# Reading a Binder Interface, One Substitution at a Time

Target, a VOC domain-containing protein from Psathyrellaceae, a family of mushrooms: MPLDHIALHTKDIVKLAAFYEAALKPLGYEEHHSVVEGAVRGYGAPGHPADLWISAFPGKVPAGFEELPVGAWGGPIHIAFKAETKEQVHAFHEAAIANGGQCNGPPGPRTQTFVTEYAAFVHDPDGRNIEVNYVTPK

Starting design, an 87-residue minibinder: MSEFEPNEVVNLADLIDLSEELKKKIESLEVKLSYNKRLGVFELDLRVKVKGETQGPDVLVLDKEQAKKVAKELIESHIKQVEKYNQ

A model of the two together, with the target as the first chain:
């Protein structure tokens, strides 16, 4: 896979980390890195490099940072993670909602020509559209 | 601290305070710092390779000293993570 990692920046590292830690735990993600008093965090599967990074400024957000355009924080982006079971799709959705996410599509089938897709969608605390899907051949 | 020119990228790899023992574990290291004029902050690009495994996020930082602290702690954390899975 050519995509090596994704790095997200946020004003509220505690809120964003709580979301991803809970939402992606059903998929086997764990914290690989937490440095600079938790301001920079990396997540990935056991034995693999971290492929999801989140970060904020250590301490308080600089005064000029509230002037950033919406897209600088959580603008229109869509990220999908793979699940191995329908149960993982449900667990993702439940954990994400309980930890600062907002439902953008409950777990359910998405009909395709040659595959069966089962997916859920949640907006993360900064508004990013996060999907978990389980795909099988028909 | 040096002032940055617009669009200038500075390599900080030789400025990271690492022990000689840790340096021996690093196969390659890039620590690039550039100023993002639109955001008014610096962008730190880190790439550190240890036992074939490369890690390195893009991180927004306020200045060169913060960049060096982030880089040092990430390098150390990556070394520990790689050693954990080689045991």
């Amino acid at each position: 896979m050519p995509l090596d990692h994704i790095a997200l920046h946020t004003k509220d590292i505690v809120k964003l980390a709580a979301f991803y830690e809970a939402a992606l735990k059903p998929l086997g993600y764990e914290e690989h890195h937490s440095v600079v008093e938790g301001a920079v965090r990396g997540y990935g599967a056991p034995g693999h490099p971290a492929d999801l990074w989140i970060s904020a400024f250590p301490g308080k957000v600089p005064a000029g940072f509230e002037e950033l355009p919406v897209g600088a924080w959580g603008g229109p982006i869509h990220i999908a993670f793979k699940a191995e079971t329908k149960e993982q799709v449900h667990a993702f959705h439940e954990a994400a909602i309980a930890n600062g996410g907002q439902c953008n599509g409950p777990p359910g089938p998405r009909t395709q020509t040659f595959v069966t897709e089962y997916a859920a969608f949640v907006h993360d605390p900064d508004g990013r559209n996060i999907e978990v899907n389980y795909v099988t051949p028909k | 601290m040096s002032e940055f020119e617009p669009n200038e990228v500075v390599n900080l790899a030789d400025l990271i305070d690492l022990s000689e023992e840790l340096k021996k574990k690093i196969e390659s290291l890039e620590v690039k710092l550039s100023y993002n004029k639109r955001l008014g902050v610096f962008e730190l690009d880190l790439r550190v390779k240890v036992k074939g495994e490369t890690q390195g996020p893009d991180v927004l930082v306020l200045d060169k000293e913060q960049a060096k602290k982030v880089a040092k702690e990430l390098i150390e954390s990556h070394i520990k993570q790689v050693e954990k899975y080689n045991q």

Every structure here was computed, and every effect on binding is a prediction drawn from those models, not a measurement.

The site on the target mixes several kinds of surface. Glu31, His32 and His33 follow one another along a strand, with Val35, Val36 and Glu37 just beyond. A loop from Ala45 to Ala50 supplies glycine and proline, Trp53 offers a broad aromatic face, and Phe57, Pro58, Lys60, Pro62 and Phe65 form a largely nonpolar patch near His9.

The starting binder met this surface with two elements. On strand 3, Gln55 hydrogen-bonded to target His33 and to the backbone of Ala50, Pro57 lay on Trp53, and Leu60 covered His9 and Phe57. On helix 2, Glu73 and Leu74 met the valines, Ser77 and Gln81 faced the histidines, and Tyr85 reached the 45–50 loop. In each trial below, the parent is the best design so far.

## 1. Q55F/S77L

Once the Q55F/S77L substitutions were adopted, the binder was predicted to bind the target far more loosely, with no pose the model could trust. In the parent, Gln55 on strand 3 hydrogen-bonded to target His33 and to the backbone of Ala50, while resting on Pro49 and Ala50. Ser77 on helix 2 also hydrogen-bonded to His33. Phenylalanine and leucine side chains cannot form hydrogen bonds, which probably left this polar spot unsatisfied. The two changes came together, so neither can be blamed alone. The parent stayed the starting design.

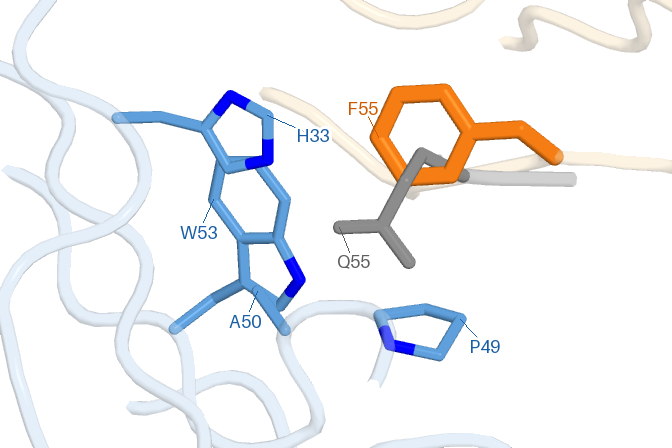
Close-up of Q55F, with the old side chain in gray, the new one in orange and target residues His33, Pro49, Ala50 and Trp53 in blue. These views use one predicted model apiece and draw its polar contacts as dashes; a bond that most other predictions lack is treated as absent in the text.

## 2. E3D/L60Y

In simulations of the complex, the E3D/L60Y mutant was predicted to bind about as favorably as the parent. Residue 3, in a loop of the binder, had no steady contact with the target before or after. Leu60, on strand 3, had covered target His9 and Phe57; Tyr60 kept both and added Pro58. Leucine and tyrosine both offer nonpolar surface to this patch, which may be why the exchange mattered so little. The parent was unchanged.

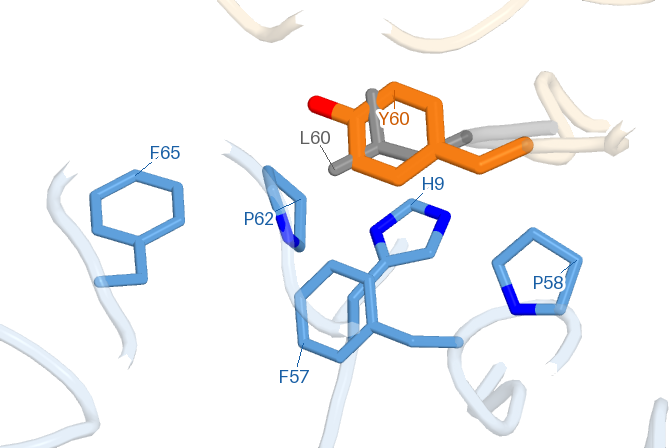
Close-up of L60Y beside target residues His9, Phe57, Pro58, Pro62 and Phe65.

## 3. V61I/L74I

Honestly, the V61I/L74I mutant looked like a wash in the predictions. Val61, on strand 3, had no steady partner, and Ile61 only grazed target Pro58. On helix 2, Leu74 had lain against Val35 and Trp53, whereas Ile74 met Val40 instead. The backbone of the binder's Leu60 also gained a hydrogen bond to His9. Both substitutions exchanged one nonpolar side chain for another of similar size, so a small effect is unsurprising. The starting design remained the parent.

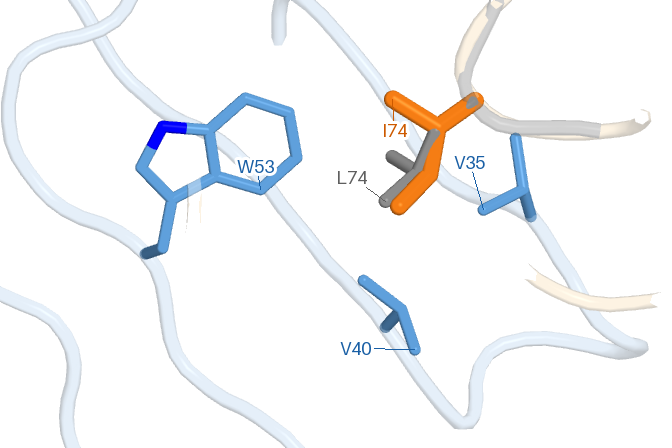
Close-up of L74I beside target residues Val35, Val40 and Trp53.

## 4. E53F/K69R

In silico, E53F/K69R should raise affinity for the target. Glu53, on strand 3, had made only light contact with target Pro49, and Phe53 settled firmly against it. Lys69, near the start of helix 2, had brushed Val36; Arg69 formed a salt bridge with Glu37. Tyr85 of the binder also gained a hydrogen bond to the backbone of His48. A nonpolar ring suits proline better than a charged carboxylate does, and arginine's positive charge suits glutamate, so both substitutions plausibly helped, though they were never separated. This mutant became the new parent.

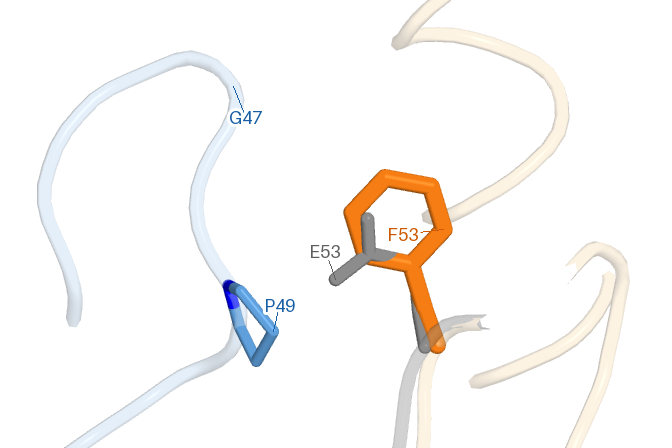
Close-up of E53F beside target residues Gly47 and Pro49.

## 5. L62I/L74Q/Y85K

Once the L62I/L74Q/Y85K substitutions were adopted, the binder was predicted to bind the target far more loosely, and its placement could no longer be modelled with confidence. In the parent, Leu62, in a loop, lay on target Pro58 and Lys60. Leu74 covered Val35 and Trp53, and Tyr85 rested on Gly47 while hydrogen-bonding to the backbone of His48. A likely contributor is Gln74, which put a polar amide where the target is nonpolar, but the trial cannot divide the damage among the three. The parent from trial 4 was kept.

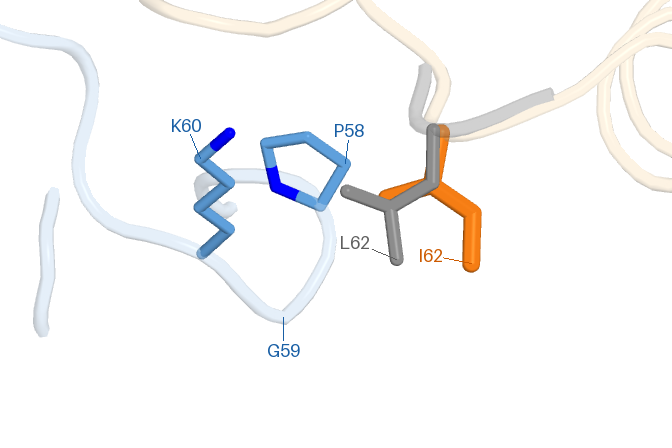
Close-up of L62I, laid onto the parent's pose, beside target residues Pro58, Gly59 and Lys60.

## 6. R38Y/Q81F

In simulations of the complex, the R38Y/Q81F mutant was predicted to bind about as favorably as the parent. Residue 38, in a binder loop, touched target Ala63 only lightly with either side chain. On helix 2, Gln81 had rested on His32 and His33; Phe81 kept both and extended to His48 and Pro49. Meanwhile, Tyr85 lost its hydrogen bond to the backbone of His48. The wider aromatic contact and the lost hydrogen bond may roughly have cancelled. The parent was unchanged.

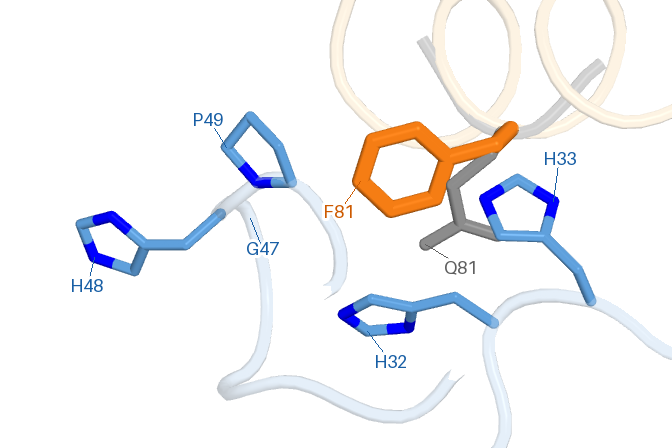
Close-up of Q81F beside target residues His32, His33, Gly47, His48 and Pro49.

## 7. E73D/Q81D

Honestly, the E73D/Q81D mutant looked like a step backward in the predictions. Glu73, in the middle of helix 2, had lain against target Val35 and Val36 and hydrogen-bonded to the backbone of Val36. Asp73 kept only the contact with Val35. Asp81 still met His32 and His33. Elsewhere, Arg69 lost its salt bridge with Glu37, and Tyr85 turned from the backbone of His48 toward Glu30 and Pro46. Aspartate is one carbon shorter than glutamate, which may explain the lost reach at position 73. The parent was kept.

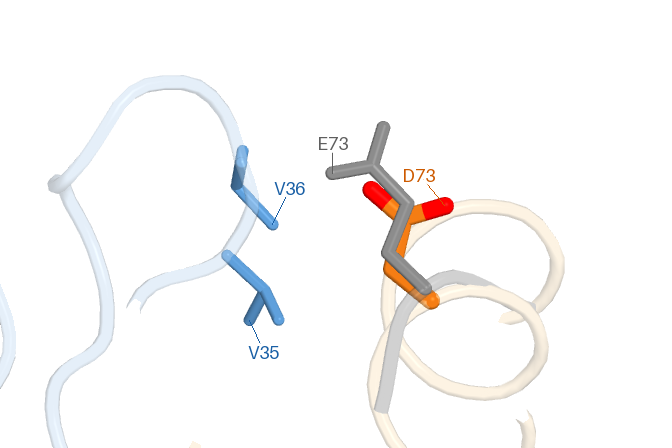
Close-up of E73D beside target residues Val35 and Val36.

## 8. F53V/V59D/S77T

In silico, F53V/V59D/S77T should lower affinity for the target, and by a large margin. Val53 still lay on target Pro49. Val59, on strand 3, had packed against Val40, but Asp59 hardly met it. Thr77 kept the hydrogen bond to His33 but lost the packing that Ser77 had provided. Nearby, Gln55 let go of Pro49 and Glu73 of Val36. Placing a negative charge beside a valine is the plainest mismatch, though the other two substitutions may have contributed. The parent stayed as it was.

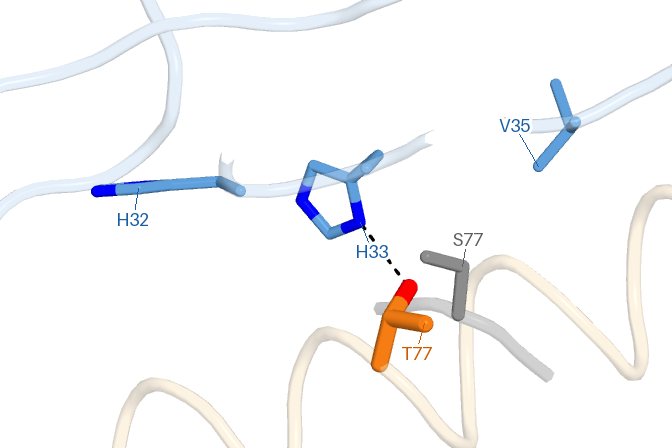
Close-up of S77T beside target residues His32, His33 and Val35.

## 9. L60W/Y85W

Once the L60W/Y85W substitutions were adopted, the binder was predicted to bind the target more tightly. Leu60 had covered target His9, Phe57 and Pro58; Trp60 kept these and spread to Pro62 and Phe65. At the far end of helix 2, Tyr85 had rested on Gly47 and hydrogen-bonded to the backbone of His48. Trp85 gave up that bond but lay against His32, Gly47 and His48. Gln81 also gained a hydrogen bond to His32. Tryptophan's large aromatic surface probably suits both places, although the pair was tested only together. This mutant became the new parent.

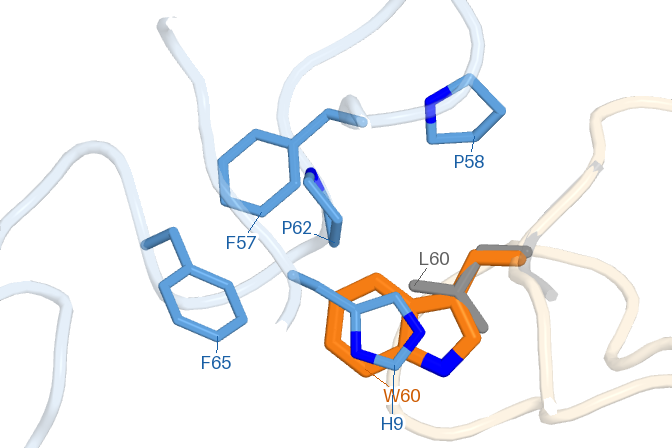
Close-up of L60W beside target residues His9, Phe57, Pro58, Pro62 and Phe65.

## 10. F53W/Q55N/P57N

In simulations of the complex, the F53W/Q55N/P57N mutant was predicted to bind less favorably than the parent. The binder's Trp53 still lay on target Pro49, and Asn57 still met the target's Trp53, as Pro57 had. The clearer change was at position 55: Gln55 had packed on Pro49 and hydrogen-bonded to the backbone of Ala50, and Asn55 lost both, touching the target's Trp53 instead. Asparagine's shorter side chain may not reach as far, but three substitutions moved at once. The parent from trial 9 was kept.

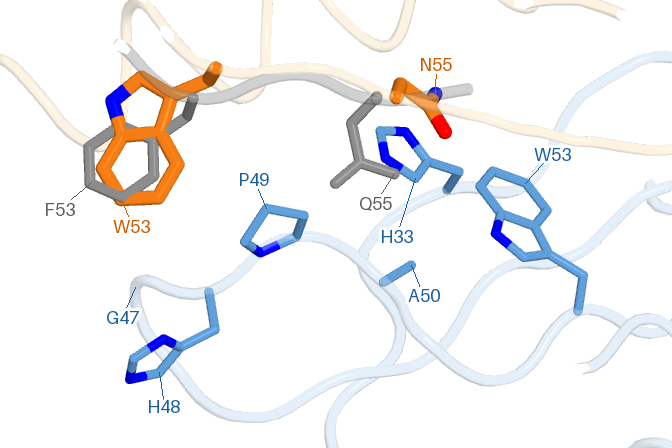
Close-up of Q55N and F53W beside target residues His33, Gly47, His48, Pro49, Ala50 and Trp53.

## 11. Q66Y/Q81N

Honestly, the Q66Y/Q81N mutant looked like a wash in the predictions. Gln66, on helix 2, had only skimmed target Pro58, while Tyr66 lay against Val36. Gln81 had packed on His32 and His33 and hydrogen-bonded to His32. Asn81 lost that packing but hydrogen-bonded to the backbone of His32. Both side chains at position 81 carry an amide, so keeping a polar link to His32 may have limited the cost. The parent was unchanged.

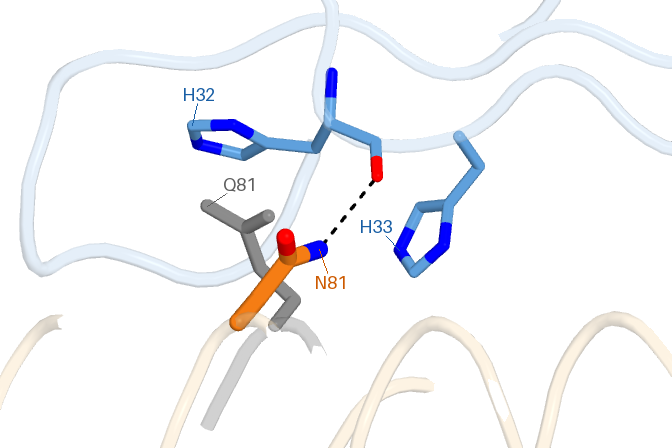
Close-up of Q81N beside target residues His32 and His33.

## 12. E73V/S77M/W85M

In silico, E73V/S77M/W85M should greatly lower affinity for the target; the model found no dependable pose. In the parent, Glu73 hydrogen-bonded to the backbone of target Val36, Ser77 hydrogen-bonded to His33, and Trp85 covered His32, Gly47 and His48. Valine and methionine cannot replace the two side-chain hydrogen bonds, a probable part of the loss. The share due to each substitution is unknown. The parent was kept.

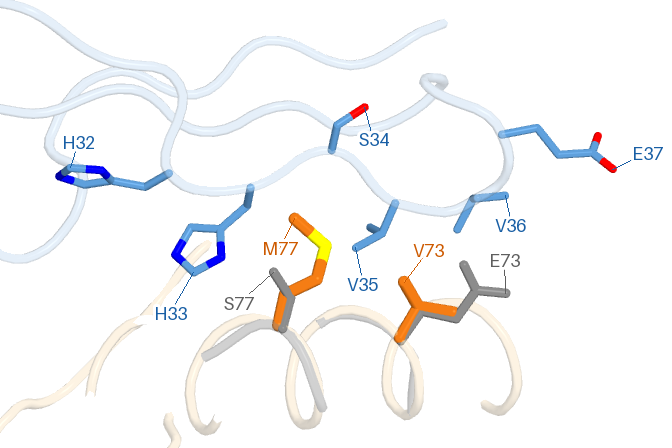
Close-up of E73V and S77M, laid onto the parent's pose, beside target residues His32, His33, Ser34, Val35, Val36 and Glu37.

## 13. G56S/L62P

Once the G56S/L62P substitutions were adopted, the binder was predicted to bind the target more loosely. Ser56, on strand 3, kept the backbone hydrogen bond to target His5 that Gly56 had made. In the loop, Pro62 stayed on Pro58 and Lys60, exchanging Gly59 for Phe57. Away from the substitutions, the binder's Leu39 and Gly40 lost their contacts with Pro62, Ala63 and Lys60, but the same losses accompanied the neutral Q66Y/Q81N. The contacts therefore do not explain this result. The parent stayed in place.

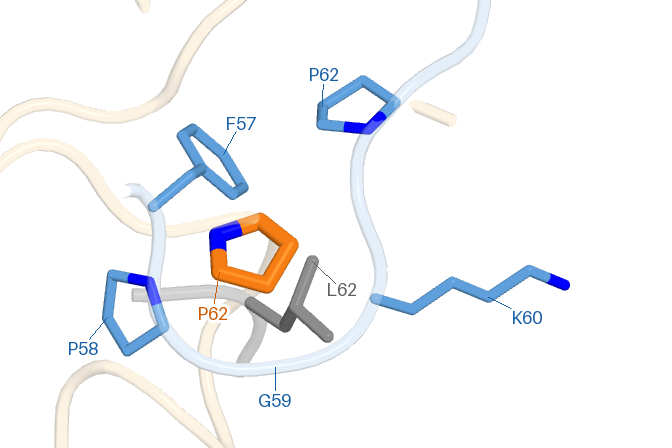
Close-up of L62P beside target residues Phe57, Pro58, Gly59, Lys60 and Pro62.

## 14. P57L/S77E

In simulations of the complex, the P57L/S77E mutant was predicted to bind less favorably than the parent. Leu57 lay on the target's Trp53, just as Pro57 had. Glu77 kept Ser77's hydrogen bond and packing with His33 and even added a hydrogen bond to the backbone of Ser34. On contacts alone, this might have passed for a gain, so the modelled interface gives no clear reason for the decline. The parent was unchanged.

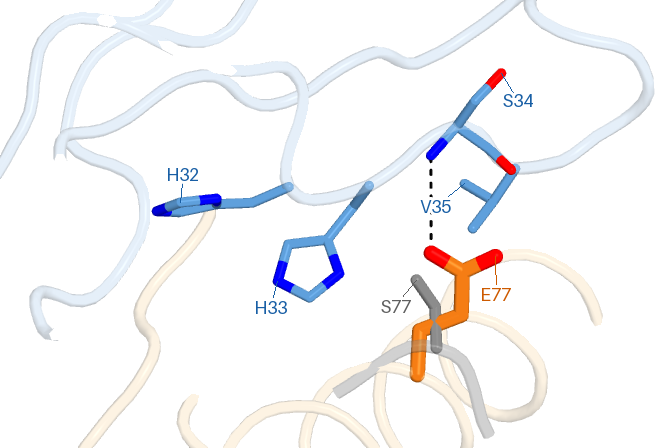
Close-up of S77E beside target residues His32, His33, Ser34 and Val35.

## 15. Q66V/E73D

Honestly, the Q66V/E73D mutant looked like a step backward in the predictions. Val66 skimmed target Pro58 as lightly as Gln66 had. Asp73 again kept Val35 but lost both the packing on Val36 and the hydrogen bond to its backbone, the same local loss seen in trial 7. The shorter acid is thus a reasonable suspect, though it had company both times. The parent from trial 9 was kept.

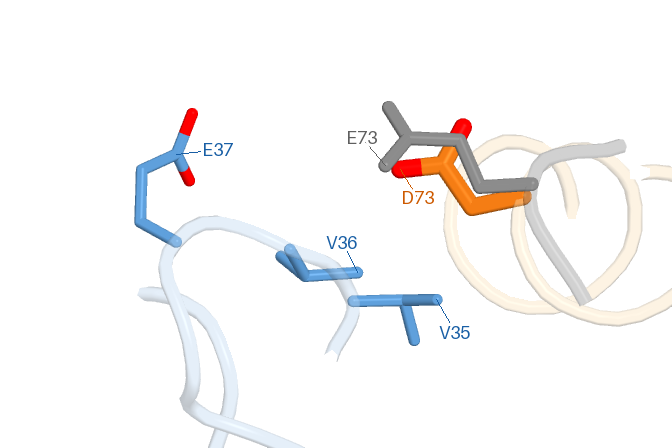
Close-up of E73D beside target residues Val35, Val36 and Glu37.

## 16. G40E/P57M/L74V

In silico, G40E/P57M/L74V should raise affinity for the target. On strand 2, Gly40 had made a backbone hydrogen bond to target Lys60; Glu40 only grazed that residue. Met57 lay on Trp53, as Pro57 had. Val74 kept Trp53 but gave up Val35 and Val40. Around them, Leu39 moved from Pro62 to Phe65, Gln55 gained contact with Trp53, and the backbone hydrogen bond of Gly56 shifted from His5 to Trp53. More of the binder now gathers on Trp53, which may help, but the gains and losses are mixed and no single substitution earns the credit. This mutant became the new parent.

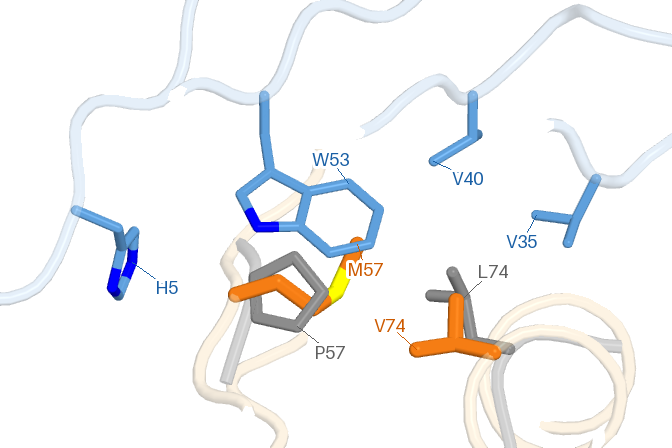
Close-up of L74V and P57M beside target residues His5, Val35, Val40 and Trp53.

## The final design

The last parent is the best design overall, predicted to bind far better than the starting one, with a confidently modelled interface: MSEFEPNEVVNLADLIDLSEELKKKIESLEVKLSYNKRLEVFELDLRVKVKGFTQGMDVWVLDKEQAKRVAKEVIESHIKQVEKWNQ

It carries G40E, E53F, P57M, L60W, K69R, L74V and Y85W.

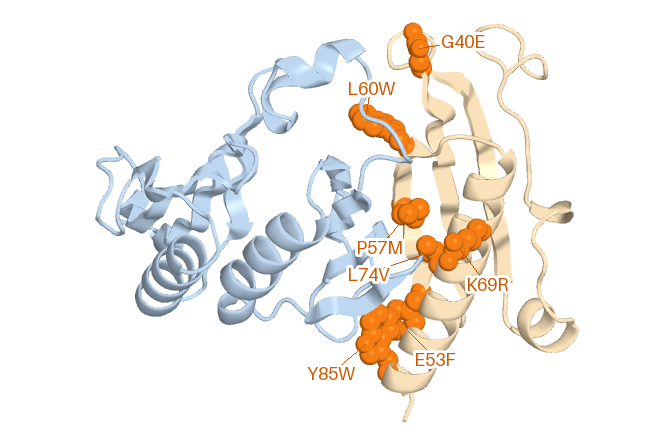
The whole final complex, with the target in pale blue, the binder in pale orange and the side chains that differ from the start as orange spheres.

## What this target wants from a binder

The predictions favor broad aromatic side chains at the two ends of the interface. At position 60, tryptophan covers the patch around His9, Phe57, Pro58 and Phe65; tyrosine was neutral there. At position 85, tryptophan covers His32, Gly47 and His48, while lysine and methionine appeared only in combinations that failed badly. Phenylalanine at 53 suits Pro49. Valine and tryptophan kept that contact, but in mutants that fared worse for reasons not isolated.

Between these ends, the predictions favor precise polar groups. Gln55 serves His33 and the backbone of Ala50, Ser77 serves His33, and Glu73 serves the backbone of Val36. Every mutant that altered one of them was predicted to be worse, always alongside other changes. Arg69 adds a charge match with Glu37. Position 81 is more forgiving: phenylalanine and asparagine were both tolerated.

Facing Trp53, nonpolar side chains at 57 and 74 look suitable, with methionine and valine in the best design. Leucine at 62 is the safest choice so far, since isoleucine and proline appeared only in weaker mutants.

What to avoid, then, is a polar or charged group set against the nonpolar faces of the valines and Trp53 with no hydrogen bond to gain, as may have happened with L74Q and V59D, and a purely nonpolar side chain where His33 or a backbone needs a hydrogen-bonding partner. Contacts alone did not always foretell the outcome, so these preferences are best tested one substitution at a time.